Biochemist: What is the target, and where does the binder sit?

Structural biologist: It is a transposase from Bacillales, possibly just one domain. The site is a helical stretch where leucines, isoleucines and a tyrosine lie among charged and polar residues. Every structure and binding outcome here is a computer prediction, not a measurement.

Biochemist: The target reads: MEFIKKGRKRILSFEQKCTIVKEVLEENRPKTDIATEHQIHVNSITNWIRIYKEKGVEGLRPFVKTPKVPRDQLRDELKRLQEIEKKYNEQLTEIEILKKFQAFLKEKENKRHTKR

The starting design, a helical minibinder, reads: SSVELAREARKEMRKLKRSAKRLMRVMNKHPVSPEAMSKFLEKFLKEHKKLRKLMKKFRKNPSKKTLKKVKKQIEKKMKLTEDFIKEIEKENQ

The first mutant of the binder carries Lys17→Glu and Phe58→Tyr. How does it fare?

Structural biologist: It is predicted to bind worse than the start. Lys17 lies against the target's Ile84, Lys87 and Gln91, and Phe58 against its Leu81. The mutant cannot be placed reliably, so the cause is unclear.

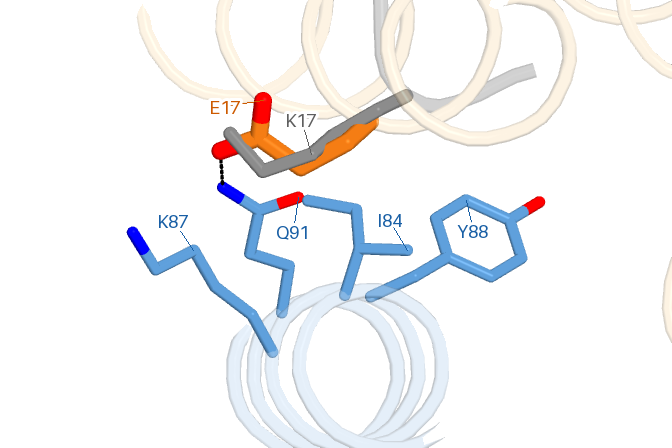
Lys17→Glu near the target's Ile84, Lys87, Tyr88 and Gln91, with the old side chain gray, the new one orange and target residues blue. Here and below, any dashes link polar atoms that lie close in one sampled model; the text counts only contacts that most of the models share.

Biochemist: What about Arg10→Lys, Ala20→Ile and Phe44→His?

Structural biologist: A predicted loss, with the pose uncertain. Arg10 forms a salt bridge to the target's Glu77, while Ala20 meets its Tyr88 and Phe44 its Leu92. A polar histidine may suit that leucine poorly, but no swap is isolated.

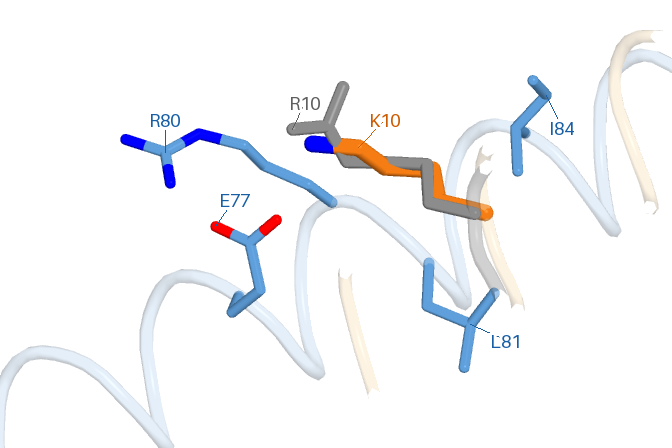
Arg10→Lys, laid onto the earlier pose, with the target's Glu77, Arg80, Leu81 and Ile84.

Biochemist: And Met13→Leu alone?

Structural biologist: That is predicted to diminish binding. Met13 nestles among the target's Ile84, Glu85 and Tyr88. Branched leucine may fit there less well than flexible methionine, though no dependable pose confirms it.

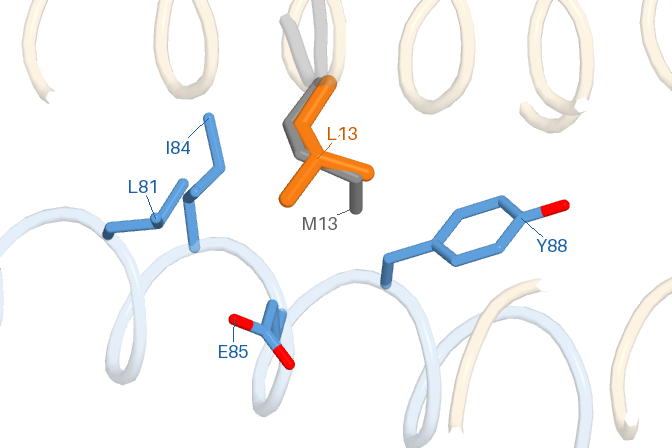
Met13→Leu, laid onto the earlier pose, with the target's Leu81, Ile84, Glu85 and Tyr88.

Biochemist: What does Leu41→Met do?

Structural biologist: It is predicted to boost binding, and this mutant becomes the current lead. Leu41 has no consistent contact, whereas methionine reaches the target's Ile95 and Lys99, probably because it is longer. The binder's Met24 also gains contact with the target's Leu98, and Met27 a backbone hydrogen bond to its Gln102.

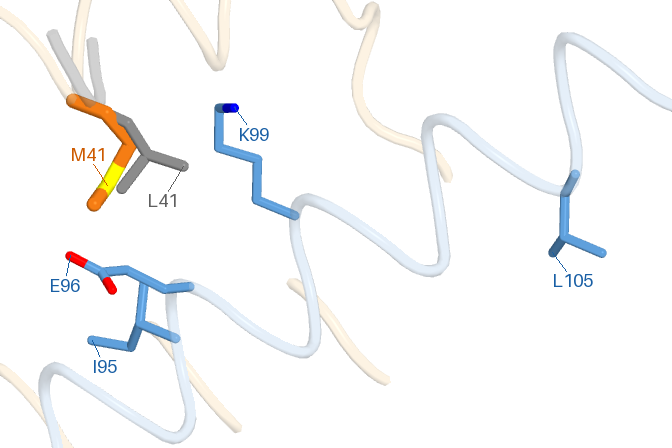
Leu41→Met with the target's Ile95, Glu96, Lys99 and Leu105.

Biochemist: On that lead, how do Arg7→His, Met24→His and Pro62→Trp fare?

Structural biologist: They are predicted to be very harmful. In the lead, Arg7 pairs with the target's Glu77, Met24 covers its Ile95 and Leu98, and Pro62 grazes its Leu74 and Leu78. Losing the salt bridge or adding a bulky ring could matter, but the new arrangement is unresolved.

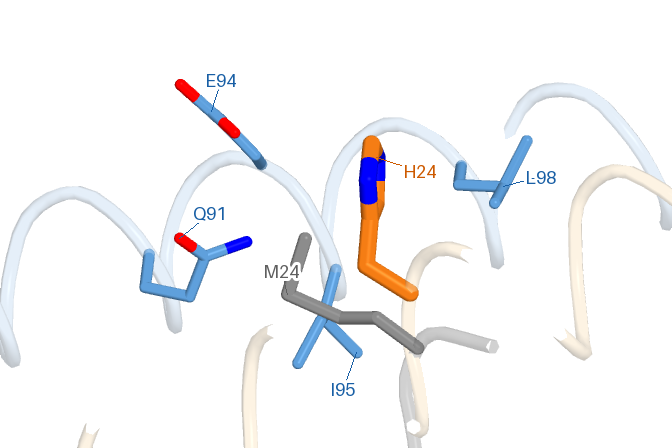
Met24→His with the target's Gln91, Glu94, Ile95 and Leu98.

Biochemist: Next come Lys21→Glu, Met27→Gln and Lys77→Arg.

Structural biologist: Predicted binding falls sharply. Glu21 gains a hydrogen bond to the target's Gln91, and Arg77 keeps lysine's bond to its Tyr88. But Gln27 only brushes the target's Ile95 and Leu98 and loses the bond to Gln102, while the binder's Lys17, Ala20 and Met37 shed contacts too. Lost nonpolar packing may outweigh the new bond.

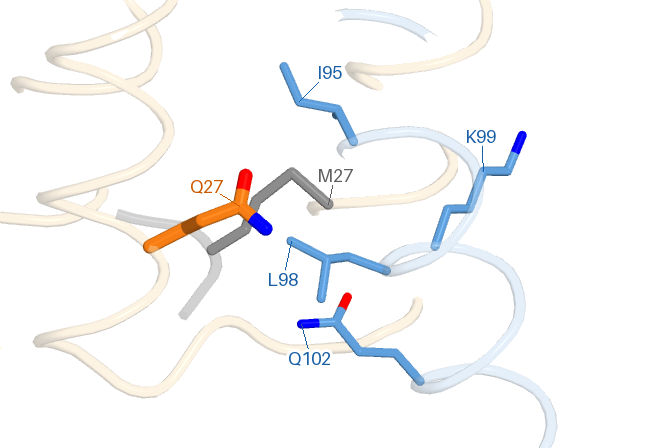
Met27→Gln with the target's Ile95, Leu98, Lys99 and Gln102.

Biochemist: What happens with His48→Phe and Lys77→His?

Structural biologist: The pair is predicted to bind worse. Phe48 still lies against the target's Tyr88 and Leu92 but cannot make histidine's hydrogen bond to its Asn89. His77 bonds to that same tyrosine without lysine's packing. Either loss could be responsible.

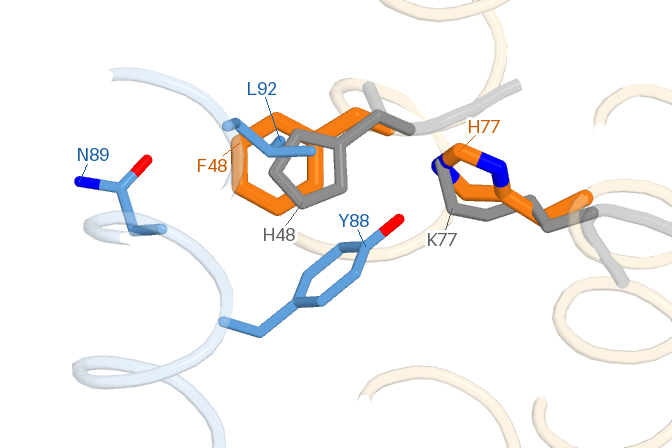
His48→Phe and Lys77→His with the target's Tyr88, Asn89 and Leu92.

Biochemist: And Ser2→Leu, Asn28→Thr and Arg59→Ser?

Structural biologist: A large predicted loss, with no trustworthy pose. Ser2 meets the target's Leu74, and Asn28 skims its Leu98. Arg59 spans the target's Leu78, Leu81 and Gln82 and pairs with its Glu85. Serine is probably too short to do that, though the other swaps may contribute.

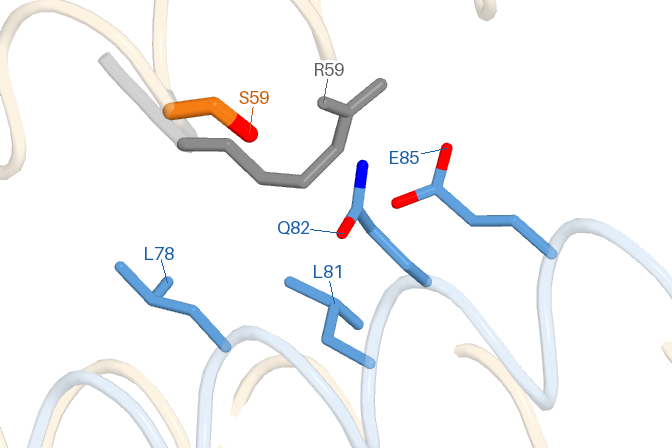
Arg59→Ser, laid onto the earlier pose, with the target's Leu78, Leu81, Gln82 and Glu85.

Biochemist: How about Leu16→Ala with Met55→Gln?

Structural biologist: Together they are predicted to diminish binding greatly. Leu16 rests against the target's Tyr88, and Met55 against its Leu81 and Glu85. Both swaps remove nonpolar surface, a plausible cause, although the mutant's placement is uncertain.

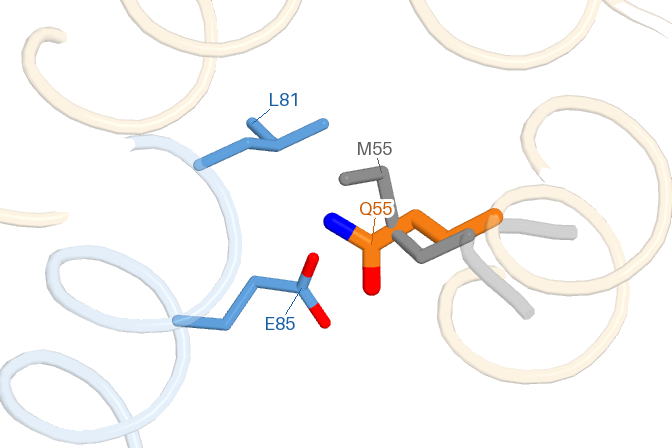
Met55→Gln, laid onto the earlier pose, with the target's Leu81 and Glu85.

Biochemist: What of Arg10→Lys, this time with Arg14→Met and Pro34→Glu?

Structural biologist: That is predicted to be harmful. Lys10 keeps the salt bridge to the target's Glu77 but leaves its Leu81. Met14 meets the target's Ile84 as arginine does, while Glu34 gives up proline's contact with its Lys106. The binder's Met13, Lys17 and Met41 also lose contacts, though Pro62 gains some, suggesting a looser fit overall.

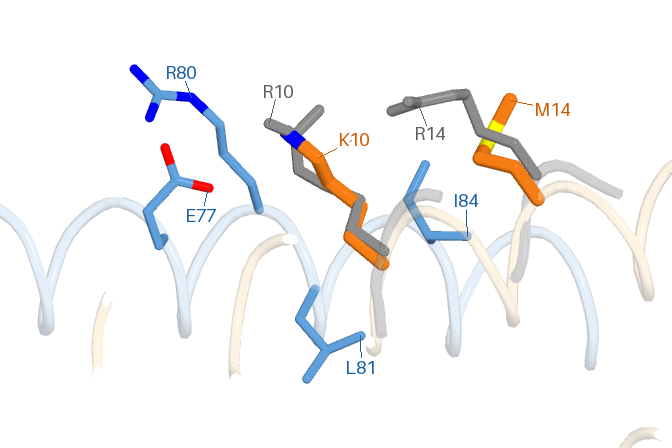
Arg10→Lys and Arg14→Met with the target's Glu77, Arg80, Leu81 and Ile84.

Biochemist: And Pro31→Asp by itself?

Structural biologist: It is predicted to be harmless but no help, so the lead stays. This loop proline only grazes the target's Gln102, and aspartate makes no lasting contact, so little seems to be at stake.

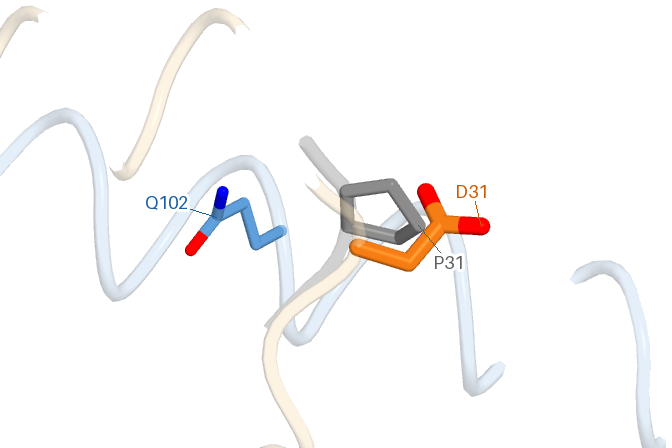
Pro31→Asp with the target's Gln102.

Biochemist: What do Lys17→Asn, Ala20→Lys and His48→Phe do?

Structural biologist: This mutant is predicted to bind far worse and has no reliable pose. Lys17 and Ala20 both contact the target's Gln91, and Ala20 and His48 its Tyr88. Asparagine may lack reach, lysine may crowd alanine's space, and phenylalanine again cannot bond to the target's Asn89.

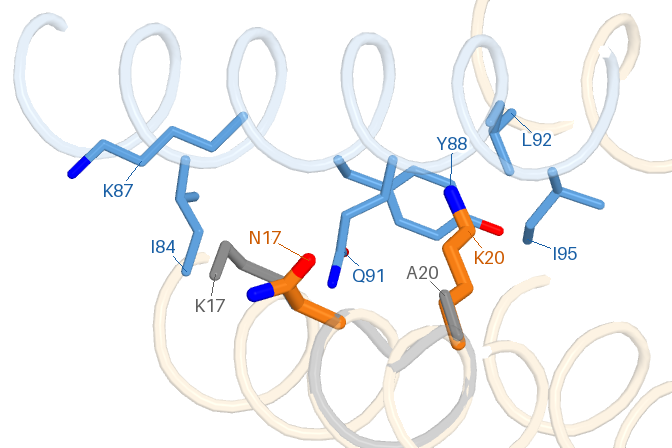
Lys17→Asn and Ala20→Lys, laid onto the earlier pose, with the target's Ile84, Lys87, Tyr88, Gln91, Leu92 and Ile95.

Biochemist: How do Phe44→Leu and Arg59→Tyr fare?

Structural biologist: They bring a predicted gain, and both join Met41 in the current lead. Tyr59 keeps arginine's contacts with the target's Leu78, Leu81 and Gln82, and trades the salt bridge to its Glu85 for packing and a hydrogen bond. Leu44 touches the target's Leu92 more lightly than phenylalanine does. Elsewhere, the binder's Pro62 gains contact while Met13 and Arg14 lose some. Tyrosine's ring and hydroxyl seem suited to this mixed surface, but neither swap is tested alone.

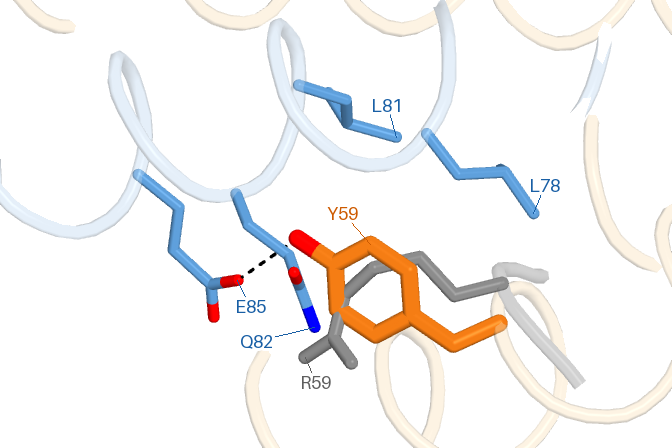
Arg59→Tyr with the target's Leu78, Leu81, Gln82 and Glu85.

Biochemist: What about Val32→Pro, Met37→Ala and Pro62→Val?

Structural biologist: The set is predicted to be helpful, and all three enter the current lead. Their own contacts do not explain it: as before, position 32 skims the target's Gln102, 37 meets its Lys99 and 62 its Leu78. The binder's Pro31 and Pro34 now settle against the target's Gln102 and Ala103, while Met24 leaves its Gln91, perhaps reflecting a small shift in seating.

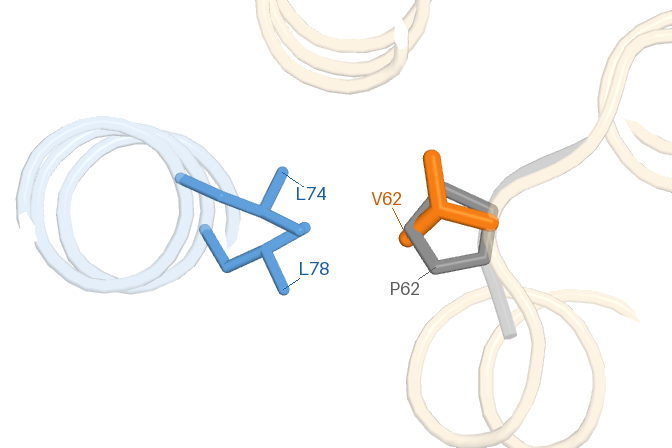
Pro62→Val with the target's Leu74 and Leu78.

Biochemist: And Ala6→Val, Met24→Ala and Met55→Leu?

Structural biologist: Predicted binding is essentially unchanged, and the lead stands. Val6 adds contact with the target's Leu81, which Leu55 gives up, while Ala24 retains only a light touch on its Ile95 and Leu98. Gains and losses may cancel.

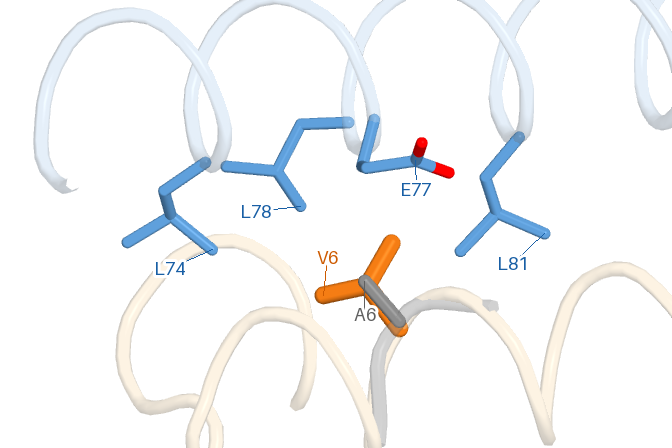
Ala6→Val with the target's Leu74, Glu77, Leu78 and Leu81.

Biochemist: What happens with Pro31→Thr, Met55→His and Lys77→Tyr?

Structural biologist: A steep predicted loss, and the pose is in doubt. In the lead, these positions meet the target's Gln102, Leu81 and Tyr88, respectively. Histidine, like glutamine earlier, may be too polar at 55, given that leucine appears tolerated, but each comes with other swaps.

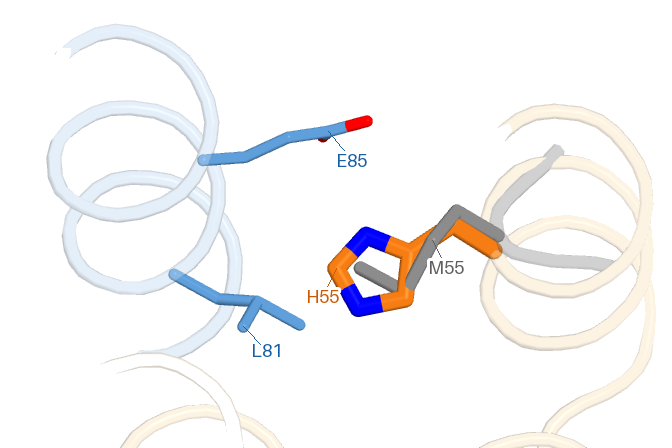
Met55→His, laid onto the earlier pose, with the target's Leu81 and Glu85.

Biochemist: Which design comes out best?

Structural biologist: The one carrying Val32→Pro, Met37→Ala, Leu41→Met, Phe44→Leu, Arg59→Tyr and Pro62→Val. It is predicted to bind far better than the start, with a confidently modelled interface.

Its sequence is: SSVELAREARKEMRKLKRSAKRLMRVMNKHPPSPEAASKFMEKLLKEHKKLRKLMKKFYKNVSKKTLKKVKKQIEKKMKLTEDFIKEIEKENQ

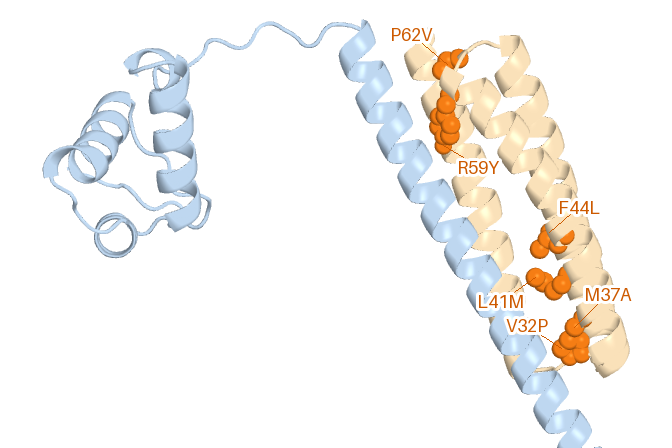
The final complex, with the target pale blue, the binder pale orange and side chains that differ from the start as orange spheres.

Biochemist: So what does this target want from a binder?

Structural biologist: The predictions favor nonpolar cover along its helical face, with polar partners alongside. The clearest evidence, from single swaps, supports methionine at binder position 41, reaching the target's Ile95 and Lys99, and at 13, beside its Ile84 and Tyr88.

Combined swaps suggest the rest. The target's Leu78 and Leu81 suit a nonpolar residue at binder position 55 and a large one at 59, such as tyrosine, that also bonds to Glu85. Its Tyr88 is surrounded by the binder's Leu16, Lys17, small Ala20, His48 and Lys77, with His48 also bonding to the target's Asn89. The binder's Arg7 and Arg10 pair with the target's Glu77, and Met27 covers its Ile95 and Leu98.

The predictions argue against polar replacements at binder positions 24, 27 and 55, shortening 16, 17 or 59, enlarging 20, and giving up the hydrogen bond at 48.